# Tuning a nanobody against a DUF6538 protein

The target is a DUF6538 domain-containing protein from the bacterial family Sphingomonadaceae, and the sequence used here may be just one domain of it.

Target sequence: MLKMRLMTHVRRSSDGGFEVRIVVPPDLQSTVGKANLTKRLGRLSMLEANRRAAPVICHFQRVLEQARAGCDDVGPPAQTALPMSRGQT

Starting nanobody: EVQLVESGGGLVQAGGSLRLSCAASGFTLSIGTSTWYRQAPGKEREWVAAINVGGTTNYADSVKGRFTISRDNSKNTVYLQMNSLKPEDTAVYYCNVAERLAEYVFRHYWGQGTQVTVSS

Predicted structure:
Amino acid sequence: MLKMRLMTHVRRSSDGGFEVRIVVPPDLQSTVGKANLTKRLGRLSMLEANRRAAPVICHFQRVLEQARAGCDDVGPPAQTALPMSRGQT
Amino acid sequence: EVQLVESGGGLVQAGGSLRLSCAASGFTLSIGTSTWYRQAPGKEREWVAAINVGGTTNYADSVKGRFTISRDNSKNTVYLQMNSLKPEDTAVYYCNVAERLAEYVFRHYWGQGTQVTVSS
């Protein structure tokens, strides 16, 4: 029987509950306005904490993606730009 | 329509200085985060420096102490003062502005870039 483990980014809080906590990278902190993205989950079982954490983690990762200017973005589309930009597959 | 226009790039010898400008129209820079990126041939785009709404600055380790980002709200322009330039600083420099539309929703605007070439 596998032991339950906390998901990545889920931690116990000082009040005995659980929280999601994701560190904001230095290049994004100016845009996000915070050093960390956090959401308290409350006093829950580990199973329920992991279940409730999953959508919060996904949401925070999307926040970081939107805050990131994108490695594949290169300014506004040029009207005459060639379609030679590298794609990620 | 939001436009960001970079200028001030050029050819300079190692150890020299350049000042880049990014002038904005259609958007007030003081309500967004302005960021400089650079991209050298064959390399990924690299974050360089940012100035947030409150005027707090942040720098990549590779440019700390040599580059200074600033904003002049009366001219709606953000600057990058580049001192002690090295050949490794050769790149196209891009201005980016992040507009906060909601607590965790952002829109980005990009300039077309300005070339900086540092000769040895």
């Amino acid at each position: 029987m596998l032991k339950m483990r906390l998901m990545t980014h889920v931690r116990r809080s000082s009040d005995g509950g659980f929280e999601v906590r994701i560190v904001v990278p230095p290049d994004l902190q100016s845009t996000v306005g915070k050093a960390n993205l956090t959401k308290r989950l409350g006093r829950l079982s580990m199973l329920e904490a992991n279940r409730r954490a999953a959508p919060v983690i996904c949401h925070f990762q999307r926040v970081l993606e939107q805050a990131r200017a994108g490695c594949d973005d290169v300014g506004p589309p040029a009207q005459t730009a060639l379609p030679m930009s590298r794609g990620q597959t | 329509e939001v436009q960001l226009v970079e200028s001030g790039g050029g050819l300079v010898q190692a150890g020299g200085s350049l000042r880049l400008s990014c002038a904005a129209s259609g958007f007030t820079l003081s309500i967004g985060t302005s960021t400089w990126y650079r991209q050298a041939p064959g390399k990924e785009r690299e974050w360089v420096a940012a100035i947030n709404v409150g005027g707090t600055t942040n720098y990549a380790d590779s440019v700390k102490g040599r580059f200074t980002i600033s904003r002049d709200n009366s001219k709606n322009t953000v600057y990058l003062q580049m001192n002690s330039l090295k050949p490794e600083d050769t790149a196209v420099y891009y201005c980016n502005v992040a507009e906060r539309l909601a607590e965790y929703v952002f829109r980005h605007y990009w300039g077309q870039g300005t070339q900086v070439t540092v000769s040895s």

The site spans two helical stretches of the target, around Ser30 and around Val63, and their neighbouring loops. Numbering runs sequentially along each chain, with no antibody scheme. Every structure and binding outcome here is computed, not measured.

Each trial changes the reference, the best binder so far, which begins as the starting nanobody.

## Trial 1: Y104V and H108I

Problem: In the binder's CDR3, Tyr104 hydrogen-bonds to target Lys34 and rests against Leu37 and Val63. Binder His108 bonds to the backbone of target Gln66 and Ala67 and touches Ala69. Would Y104V with H108I help or hurt?

Solution: Hurt, the prediction says, and no reliable pose emerges. Neither new side chain can hydrogen-bond, which may contribute.

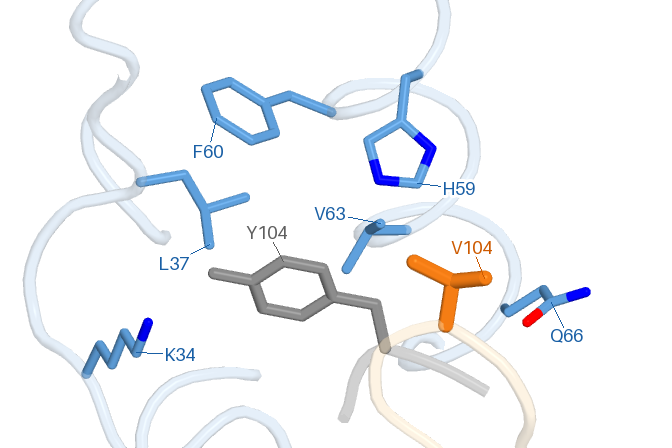
Y104V overlaid on the earlier pose near target Lys34, Leu37 and Val63, with the old side chain gray, the new one orange and target residues blue. Only one of the repeated predictions is pictured each time, with dashes for its possible hydrogen bonds; a bond that most other predictions lack is treated as absent in the text.

## Trial 2: N52K, V105E and H108Y

Problem: Binder Asn52, in CDR2, lies against target Ser30. Binder Val105 grazes target Gln66, and His108 bonds to the backbone there. Would N52K, V105E and H108Y make binding any different?

Solution: Yes, it is predicted to be weaker, with an uncertain pose. Two new charges and a larger ring arrive together, so the cause is unclear.

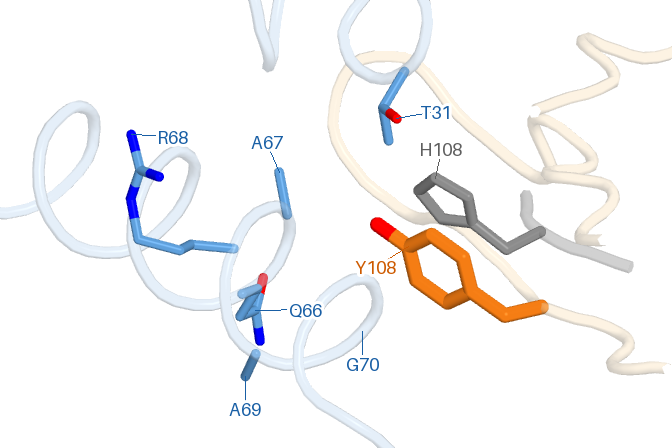
H108Y beside target Gln66, Ala67 and Ala69.

## Trial 3: N96D and R100Y

Problem: In CDR3, Asn96 brushes target Ala69, while Arg100 hydrogen-bonds to the backbone of target Thr31 and Val32. Are N96D and R100Y a good idea?

Solution: A bad idea: predicted binding drops, and the binder finds no convincing placement. Tyrosine probably cannot mimic arginine's flexible reach toward backbone carbonyls, though Asp96 may also matter.

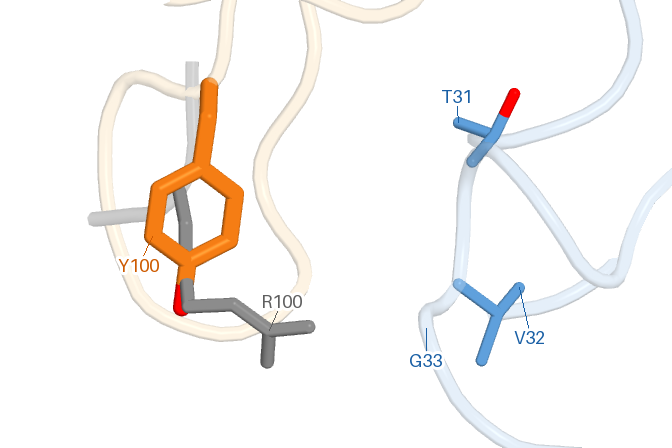
R100Y near target Thr31, Val32 and Gly33.

## Trial 4: N52V, R100W and Y104K

Problem: Binder Asn52, Arg100 and Tyr104 contact target Ser30, Val32 and Lys34, respectively. Do N52V, R100W and Y104K make a weaker or stronger partner?

Solution: Weaker, it appears from the model, with no dependable pose. Three contacts are disturbed at once, and the new lysine might be repelled by target Lys34.

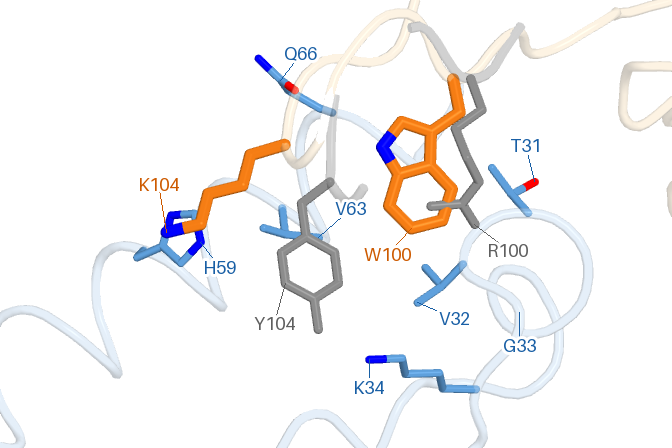
Y104K and R100W overlaid on the earlier pose near target Val32, Lys34 and Val63.

## Trial 5: T33A and Y104L

Problem: Binder Thr33, in CDR1, bonds to the backbone of target Ser30 and touches Ser30 and Thr31. Tyr104 reaches target Lys34, Leu37 and Val63. What's the verdict on T33A with Y104L?

Solution: Favourable, with a large predicted gain, and this becomes the reference. Ala33 still touches Ser30, while Leu104 settles against target His59, Arg62 and Val63. Binder Glu103 now touches and hydrogen-bonds to His59, although Arg100 loses its bond to Thr31. Smaller side chains may seat the binder better against both helices, but the credit is shared.

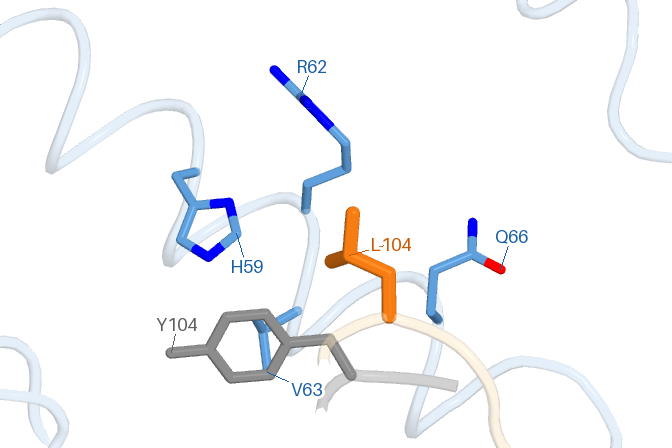
Y104L near target His59, Arg62 and Val63, with the old binder overlaid on the new pose.

## Trial 6: A33T and N52L

Problem: Binder Ala33 and Asn52 both sit against target Ser30. With A33T and N52L, is binding increased, decreased or unchanged?

Solution: Sharply decreased in the prediction, and the pose is unresolved. Two branched side chains might crowd Ser30.

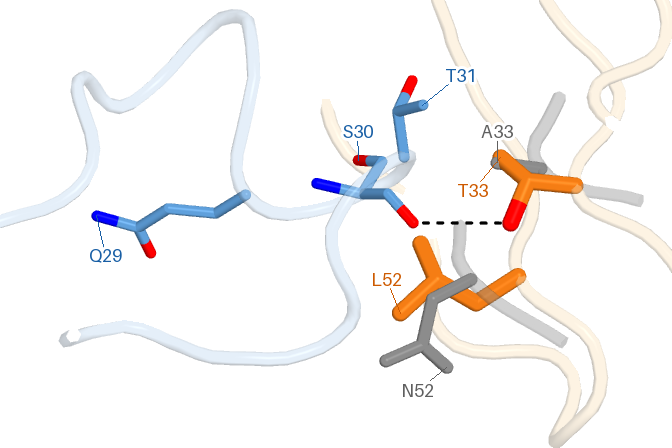
A33T and N52L around target Gln29, Ser30 and Thr31.

## Trial 7: A33S, N96Y and H108I

Problem: Binder Ala33 touches target Ser30, and Asn96 has no lasting contact. His108 bonds to target Ala67's backbone and leans on Gly70 and Cys71. Would A33S, N96Y and H108I help or hurt?

Solution: Hurt badly, by prediction. The binder shifts: Ser33 keeps Ser30, Tyr96 only skims target Thr31 and Ala67, and Ile108 has no stable partner. Losing histidine's backbone bond is one plausible cost.

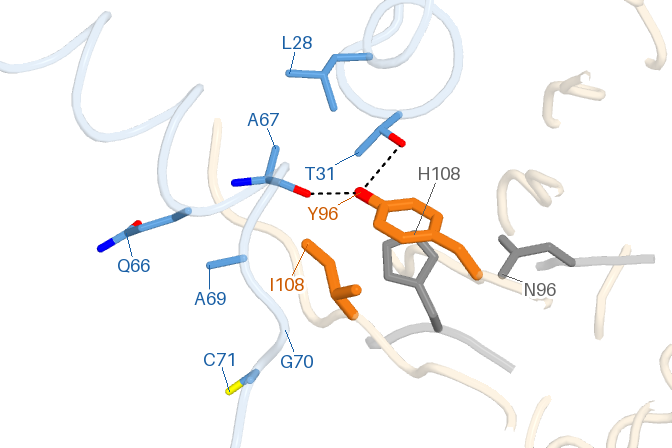
H108I and N96Y near target Thr31, Ala67, Gly70 and Cys71.

## Trial 8: N52Y and F106L

Problem: Binder Asn52 touches target Ser30. Phe106, in CDR3, spans target Thr31, Val63, Gln66 and Ala67. Would N52Y with F106L alter binding?

Solution: Yes, modelled binding is much weaker, with no trustworthy pose. Leucine may be too small to bridge the two helices, and tyrosine may be too bulky beside Ser30.

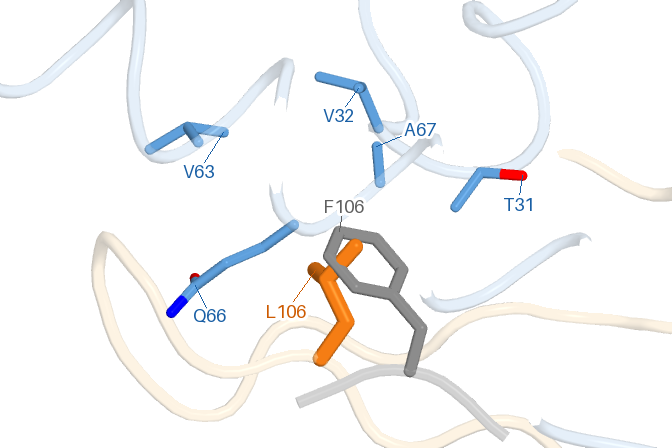
F106L among target Thr31, Val63, Gln66 and Ala67.

## Trial 9: N52R and F106Q

Problem: Binder Asn52 again starts against target Ser30, and Phe106 between Thr31 and the Val63 helix. Are N52R and F106Q a good idea?

Solution: A bad idea: expected affinity falls steeply, and placement is uncertain. Glutamine probably replaces the ring's broad nonpolar face poorly, though Arg52 could share the blame.

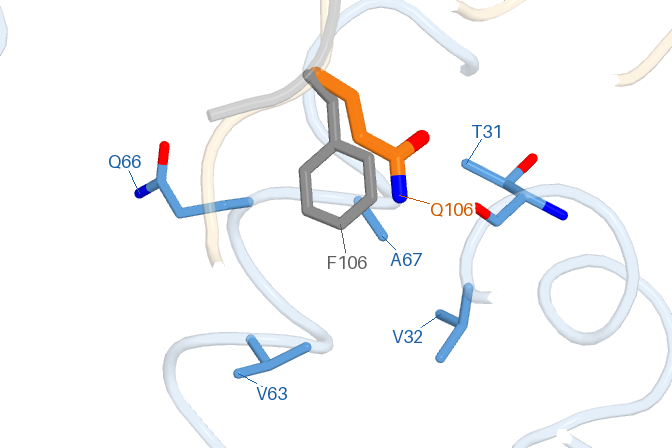
F106Q overlaid on the earlier pose near target Thr31, Val63 and Ala67.

## Trial 10: A33T, A102G and L104Y

Problem: Binder Ala33 meets target Ser30, Ala102 in CDR3 has no regular partner, and Leu104 covers target His59, Arg62 and Val63. Do A33T, A102G and L104Y make a weaker or stronger partner?

Solution: Far weaker, the model suggests. The pose moves, and Thr33 and Arg100 regain their starting backbone bonds. However, Tyr104 misses target Arg62, binder Glu103 leaves His59, and binder Ala98 leaves Thr31. Gly102 makes no lasting contact. Since this largely reverses trial 5, fit seems to matter more than the recovered bonds.

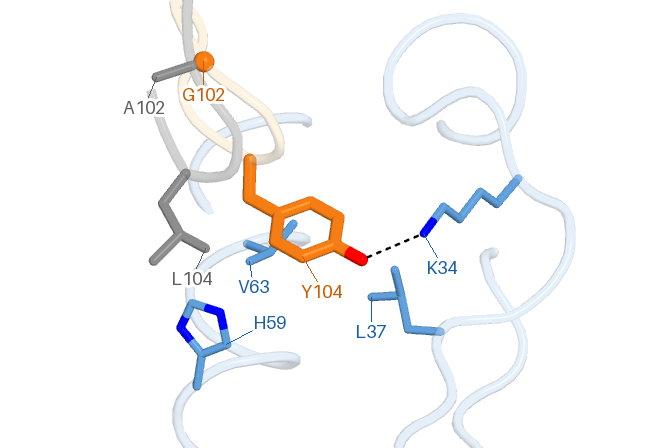
L104Y and A102G near target His59 and Val63, with the old binder overlaid on the new pose.

## Trial 11: L29I and Y109R

Problem: Neither binder Leu29, in CDR1, nor Tyr109, in CDR3, consistently touches the target. What's the verdict on L29I with Y109R?

Solution: Favourable: predicted binding improves, and both changes enter the reference. The pose shifts, yet neither new residue gains a steady partner, so the contacts don't explain the gain.

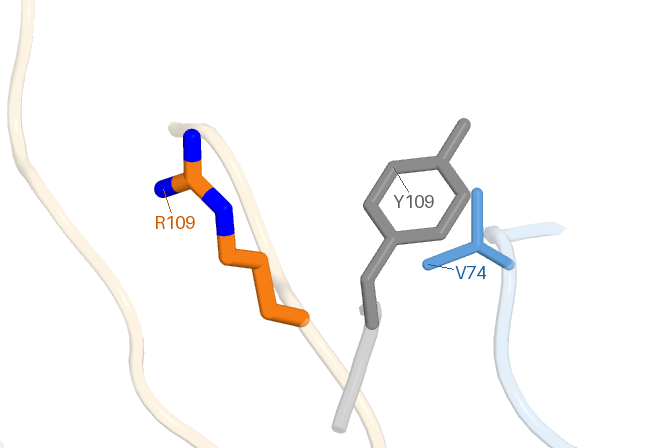
Y109R with target Val74.

## Trial 12: I51V and F106L

Problem: Binder Ile51, in CDR2, grazes target Ser30, and Phe106 presses on target Thr31, Gln66 and Ala67. With I51V and F106L, is binding increased, decreased or unchanged?

Solution: Greatly decreased, as computed, with no credible pose. I51V trims just one carbon from a marginal contact, so the lost ring is the likelier cause.

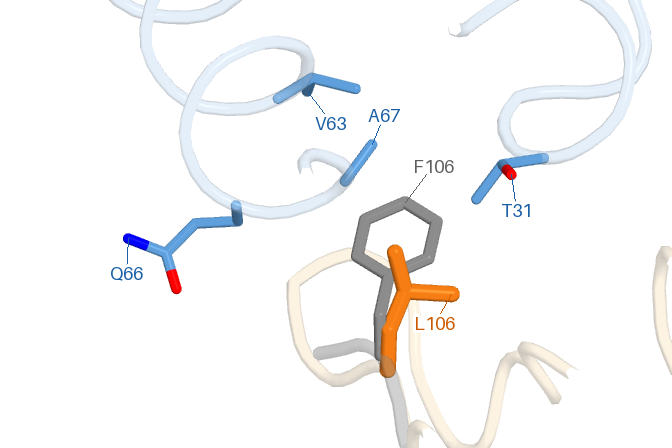
F106L overlaid on the earlier pose near target Thr31, Gln66 and Ala67.

## Trial 13: R100K and L104F

Problem: Binder Arg100 bonds to target Val32's backbone, and Leu104 lies on target His59, Arg62 and Val63. Would R100K with L104F help or hurt?

Solution: Hurt considerably, in the model. Lys100 only brushes Val32, Phe104 misses Arg62, and binder Glu103 loses His59, though binder Tyr94 picks up target Pro77. Charge alone seems insufficient at 100, and a ring at 104 may fit the helix less well.

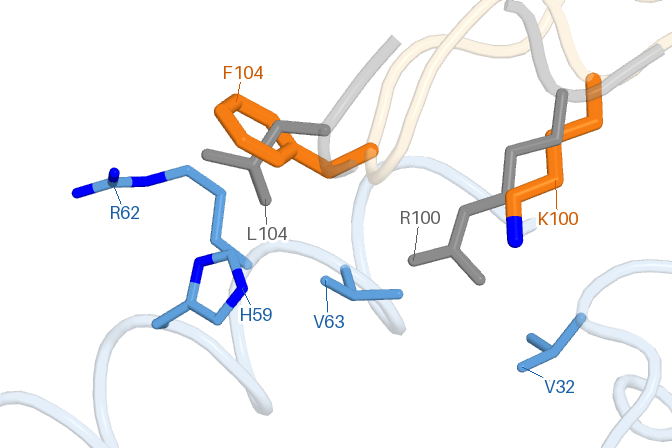
L104F and R100K near target Val32, His59, Arg62 and Val63.

## Trial 14: I51T, T56I and T57I

Problem: In CDR2, Ile51 and Thr56 only skim target Ser30, and Thr57 has no lasting contact. Would I51T, T56I and T57I make binding any different?

Solution: Yes, it is predicted to be stronger, and this is the new reference. The pose adjusts, and Thr51 and Ile56 both bond to Ser30 through their backbones. Ile56 also lies across target Gln29, Ser30, Gly33 and Lys34, while Ile57 stays unengaged.

Binder Asn52 gains a bond to Ser30's backbone, Ala33 reaches target Thr31, and Asn58 rests on target Pro26. CDR2 seems to fit more closely, perhaps helped by isoleucine's larger nonpolar surface, but no single change is isolated.

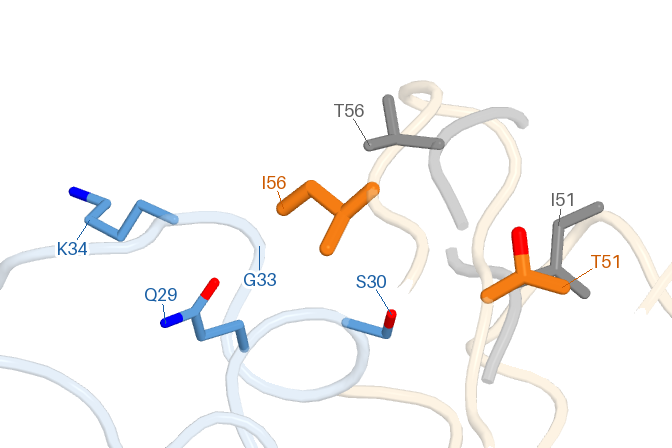
T56I and I51T beside target Gln29, Ser30, Gly33 and Lys34.

## Trial 15: A33T and G54N

Problem: Binder Ala33 nestles against target Ser30 and Thr31, while Gly54 in CDR2 has no regular partner. Are A33T and G54N a good idea?

Solution: A bad idea, with a large predicted drop. Binder Thr33 and Asn58 gain bonds to Ser30, and Asn54 stays unengaged. Meanwhile Thr51 loses its Ser30 bond, Ile56 loses target Gln29, and Ala98 loses Thr31. Extra bulk at 33, or removing a flexible glycine, may unsettle the loops.

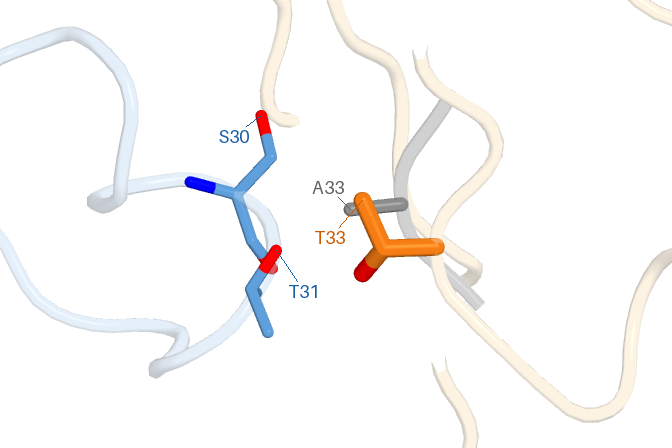
A33T against target Ser30 and Thr31.

## Trial 16: T51E and F106N

Problem: Binder Thr51's backbone bonds to target Ser30, and Phe106 covers target Thr31, Gln66 and Ala67. Do T51E and F106N make a weaker or stronger partner?

Solution: Much weaker, the prediction indicates, without a settled pose. Small, polar asparagine probably leaves the ring's space underfilled, and the charge at 51 may disturb CDR2.

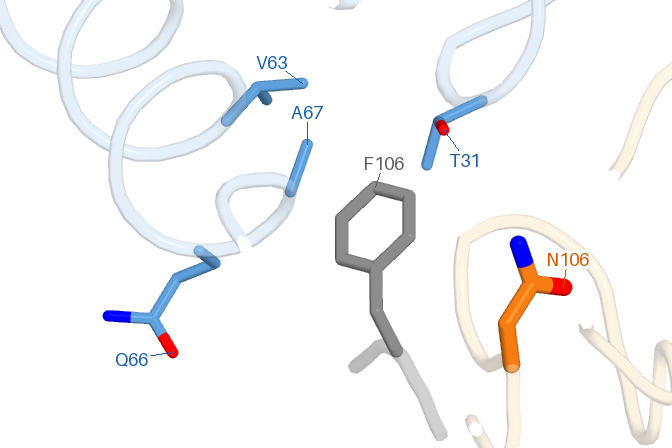
F106N overlaid on the earlier pose near target Thr31, Gln66 and Ala67.

## Trial 17: T51S, L104I and F106L

Problem: Binder Thr51 bonds to target Ser30, Leu104 covers His59, Arg62 and Val63, and Phe106 meets Thr31, Gln66 and Ala67. What's the verdict on T51S, L104I and F106L?

Solution: Unfavourable, with far weaker predicted binding. In a shifted pose, Ser51 merely brushes Ser30, Ile104 skims His59, Val63 and Gln66, and Leu106 keeps only Ala67. Binder Arg100 and Glu103 lose their hydrogen bonds, and Ala98 leaves Thr31. Similar chemistry apparently cannot substitute for shape.

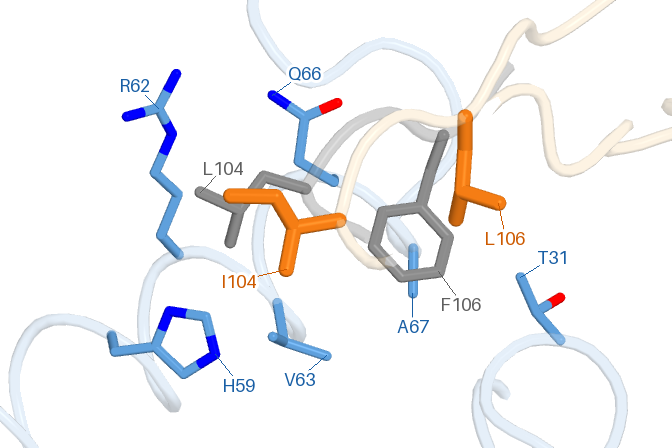
F106L and L104I near target Thr31, His59, Val63 and Ala67.

## Trial 18: A33T, T51I and L104Y

Problem: Binder Ala33 and Thr51 both contact target Ser30, while Leu104 sits on target His59, Arg62 and Val63. With A33T, T51I and L104Y, is binding increased, decreased or unchanged?

Solution: Heavily decreased, by computation. Thr33 touches target Ser30 and Thr31, but Ile51 disengages and binder Ile56 loses Gln29 and Ser30. Tyr104 bonds to His59 yet misses Arg62. New bonds from binder Asn58 to Ser30 and His108 to target Gln66 apparently cannot offset the looser fit.

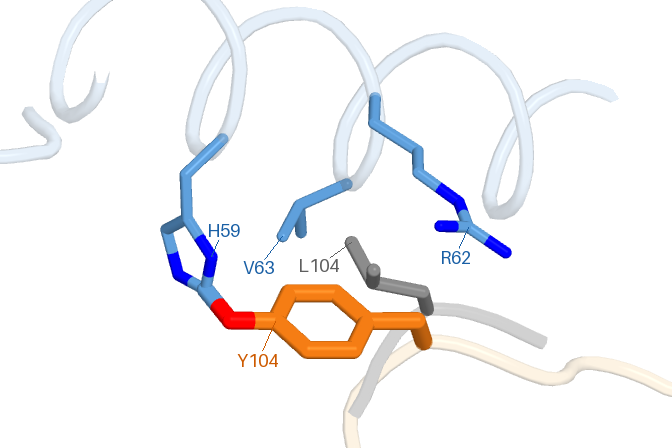
L104Y near target His59, Arg62 and Val63.

## Trial 19: L104Q and F106Y

Problem: Binder Leu104 lies on target His59, Arg62 and Val63, and Phe106 on Thr31, Gln66 and Ala67. Would L104Q with F106Y help or hurt?

Solution: Hurt substantially, the model predicts. The pose moves, with Tyr106 keeping the ring's partners. Gln104 bonds to His59 and touches Arg62 but leaves Val63. Binder His108 gains a bond to Gln66's backbone, while Arg100 loses target Val32. Giving up nonpolar contact with Val63 may be costly, though the added hydroxyl could also matter.

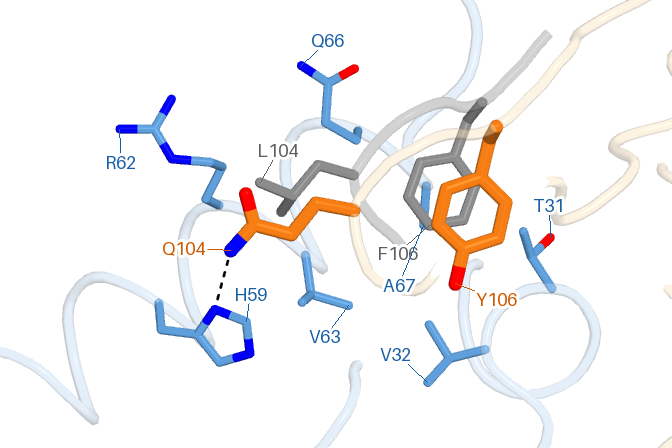
F106Y and L104Q near target Thr31, His59, Val63 and Ala67.

## The best design

The trial 14 design comes out on top, carrying L29I, T33A, I51T, T56I, T57I, Y104L and Y109R. Its predicted binding is far better than the start's, and its interface is modelled with confidence.

Final sequence: EVQLVESGGGLVQAGGSLRLSCAASGFTISIGASTWYRQAPGKEREWVAATNVGGIINYADSVKGRFTISRDNSKNTVYLQMNSLKPEDTAVYYCNVAERLAELVFRHRWGQGTQVTVSS

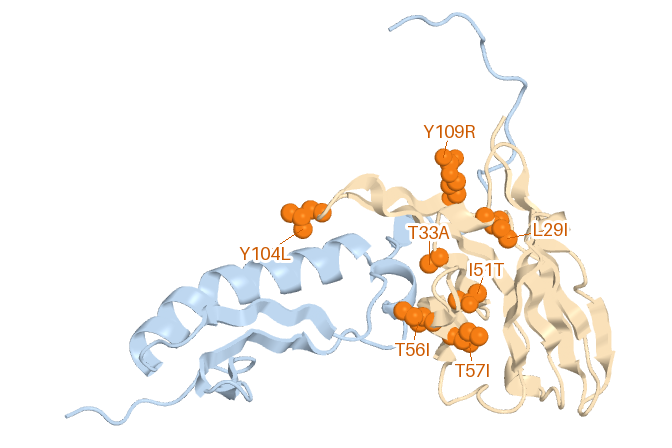
The whole final complex, with the target pale blue, the binder pale orange and side chains that differ from the start as orange spheres.

## What this target wants

Every trial combines changes, so preferences at single positions are inferences.

Around target Ser30, the predictions favor a close fit: small Ala33, Thr51 bonding through its backbone, compact polar Asn52, and nonpolar Ile56 lying across the surface.

Along the other helix, they favor Leu104 on target His59, Arg62 and Val63, with Glu103 bonding to His59 and Phe106's ring bridging over to Thr31. Arg100 and His108 supply hydrogen bonds to the backbone of target Val32 and Ala67.

The binder's framework completes the rim. Trp47 rests on target Pro26 and Asp27, Tyr37 and Trp110 lean on Ala69, and Arg45 bonds to the backbone of Ala69 and Gly70. No trial varies these positions.

The predictions disfavor designs with threonine or serine at 33, with ringed, polar or beta-branched side chains at 104, or with any of the tested replacements for Asn52, Arg100, Phe106 and His108. Above all, they argue against trading a snug fit for an extra hydrogen bond.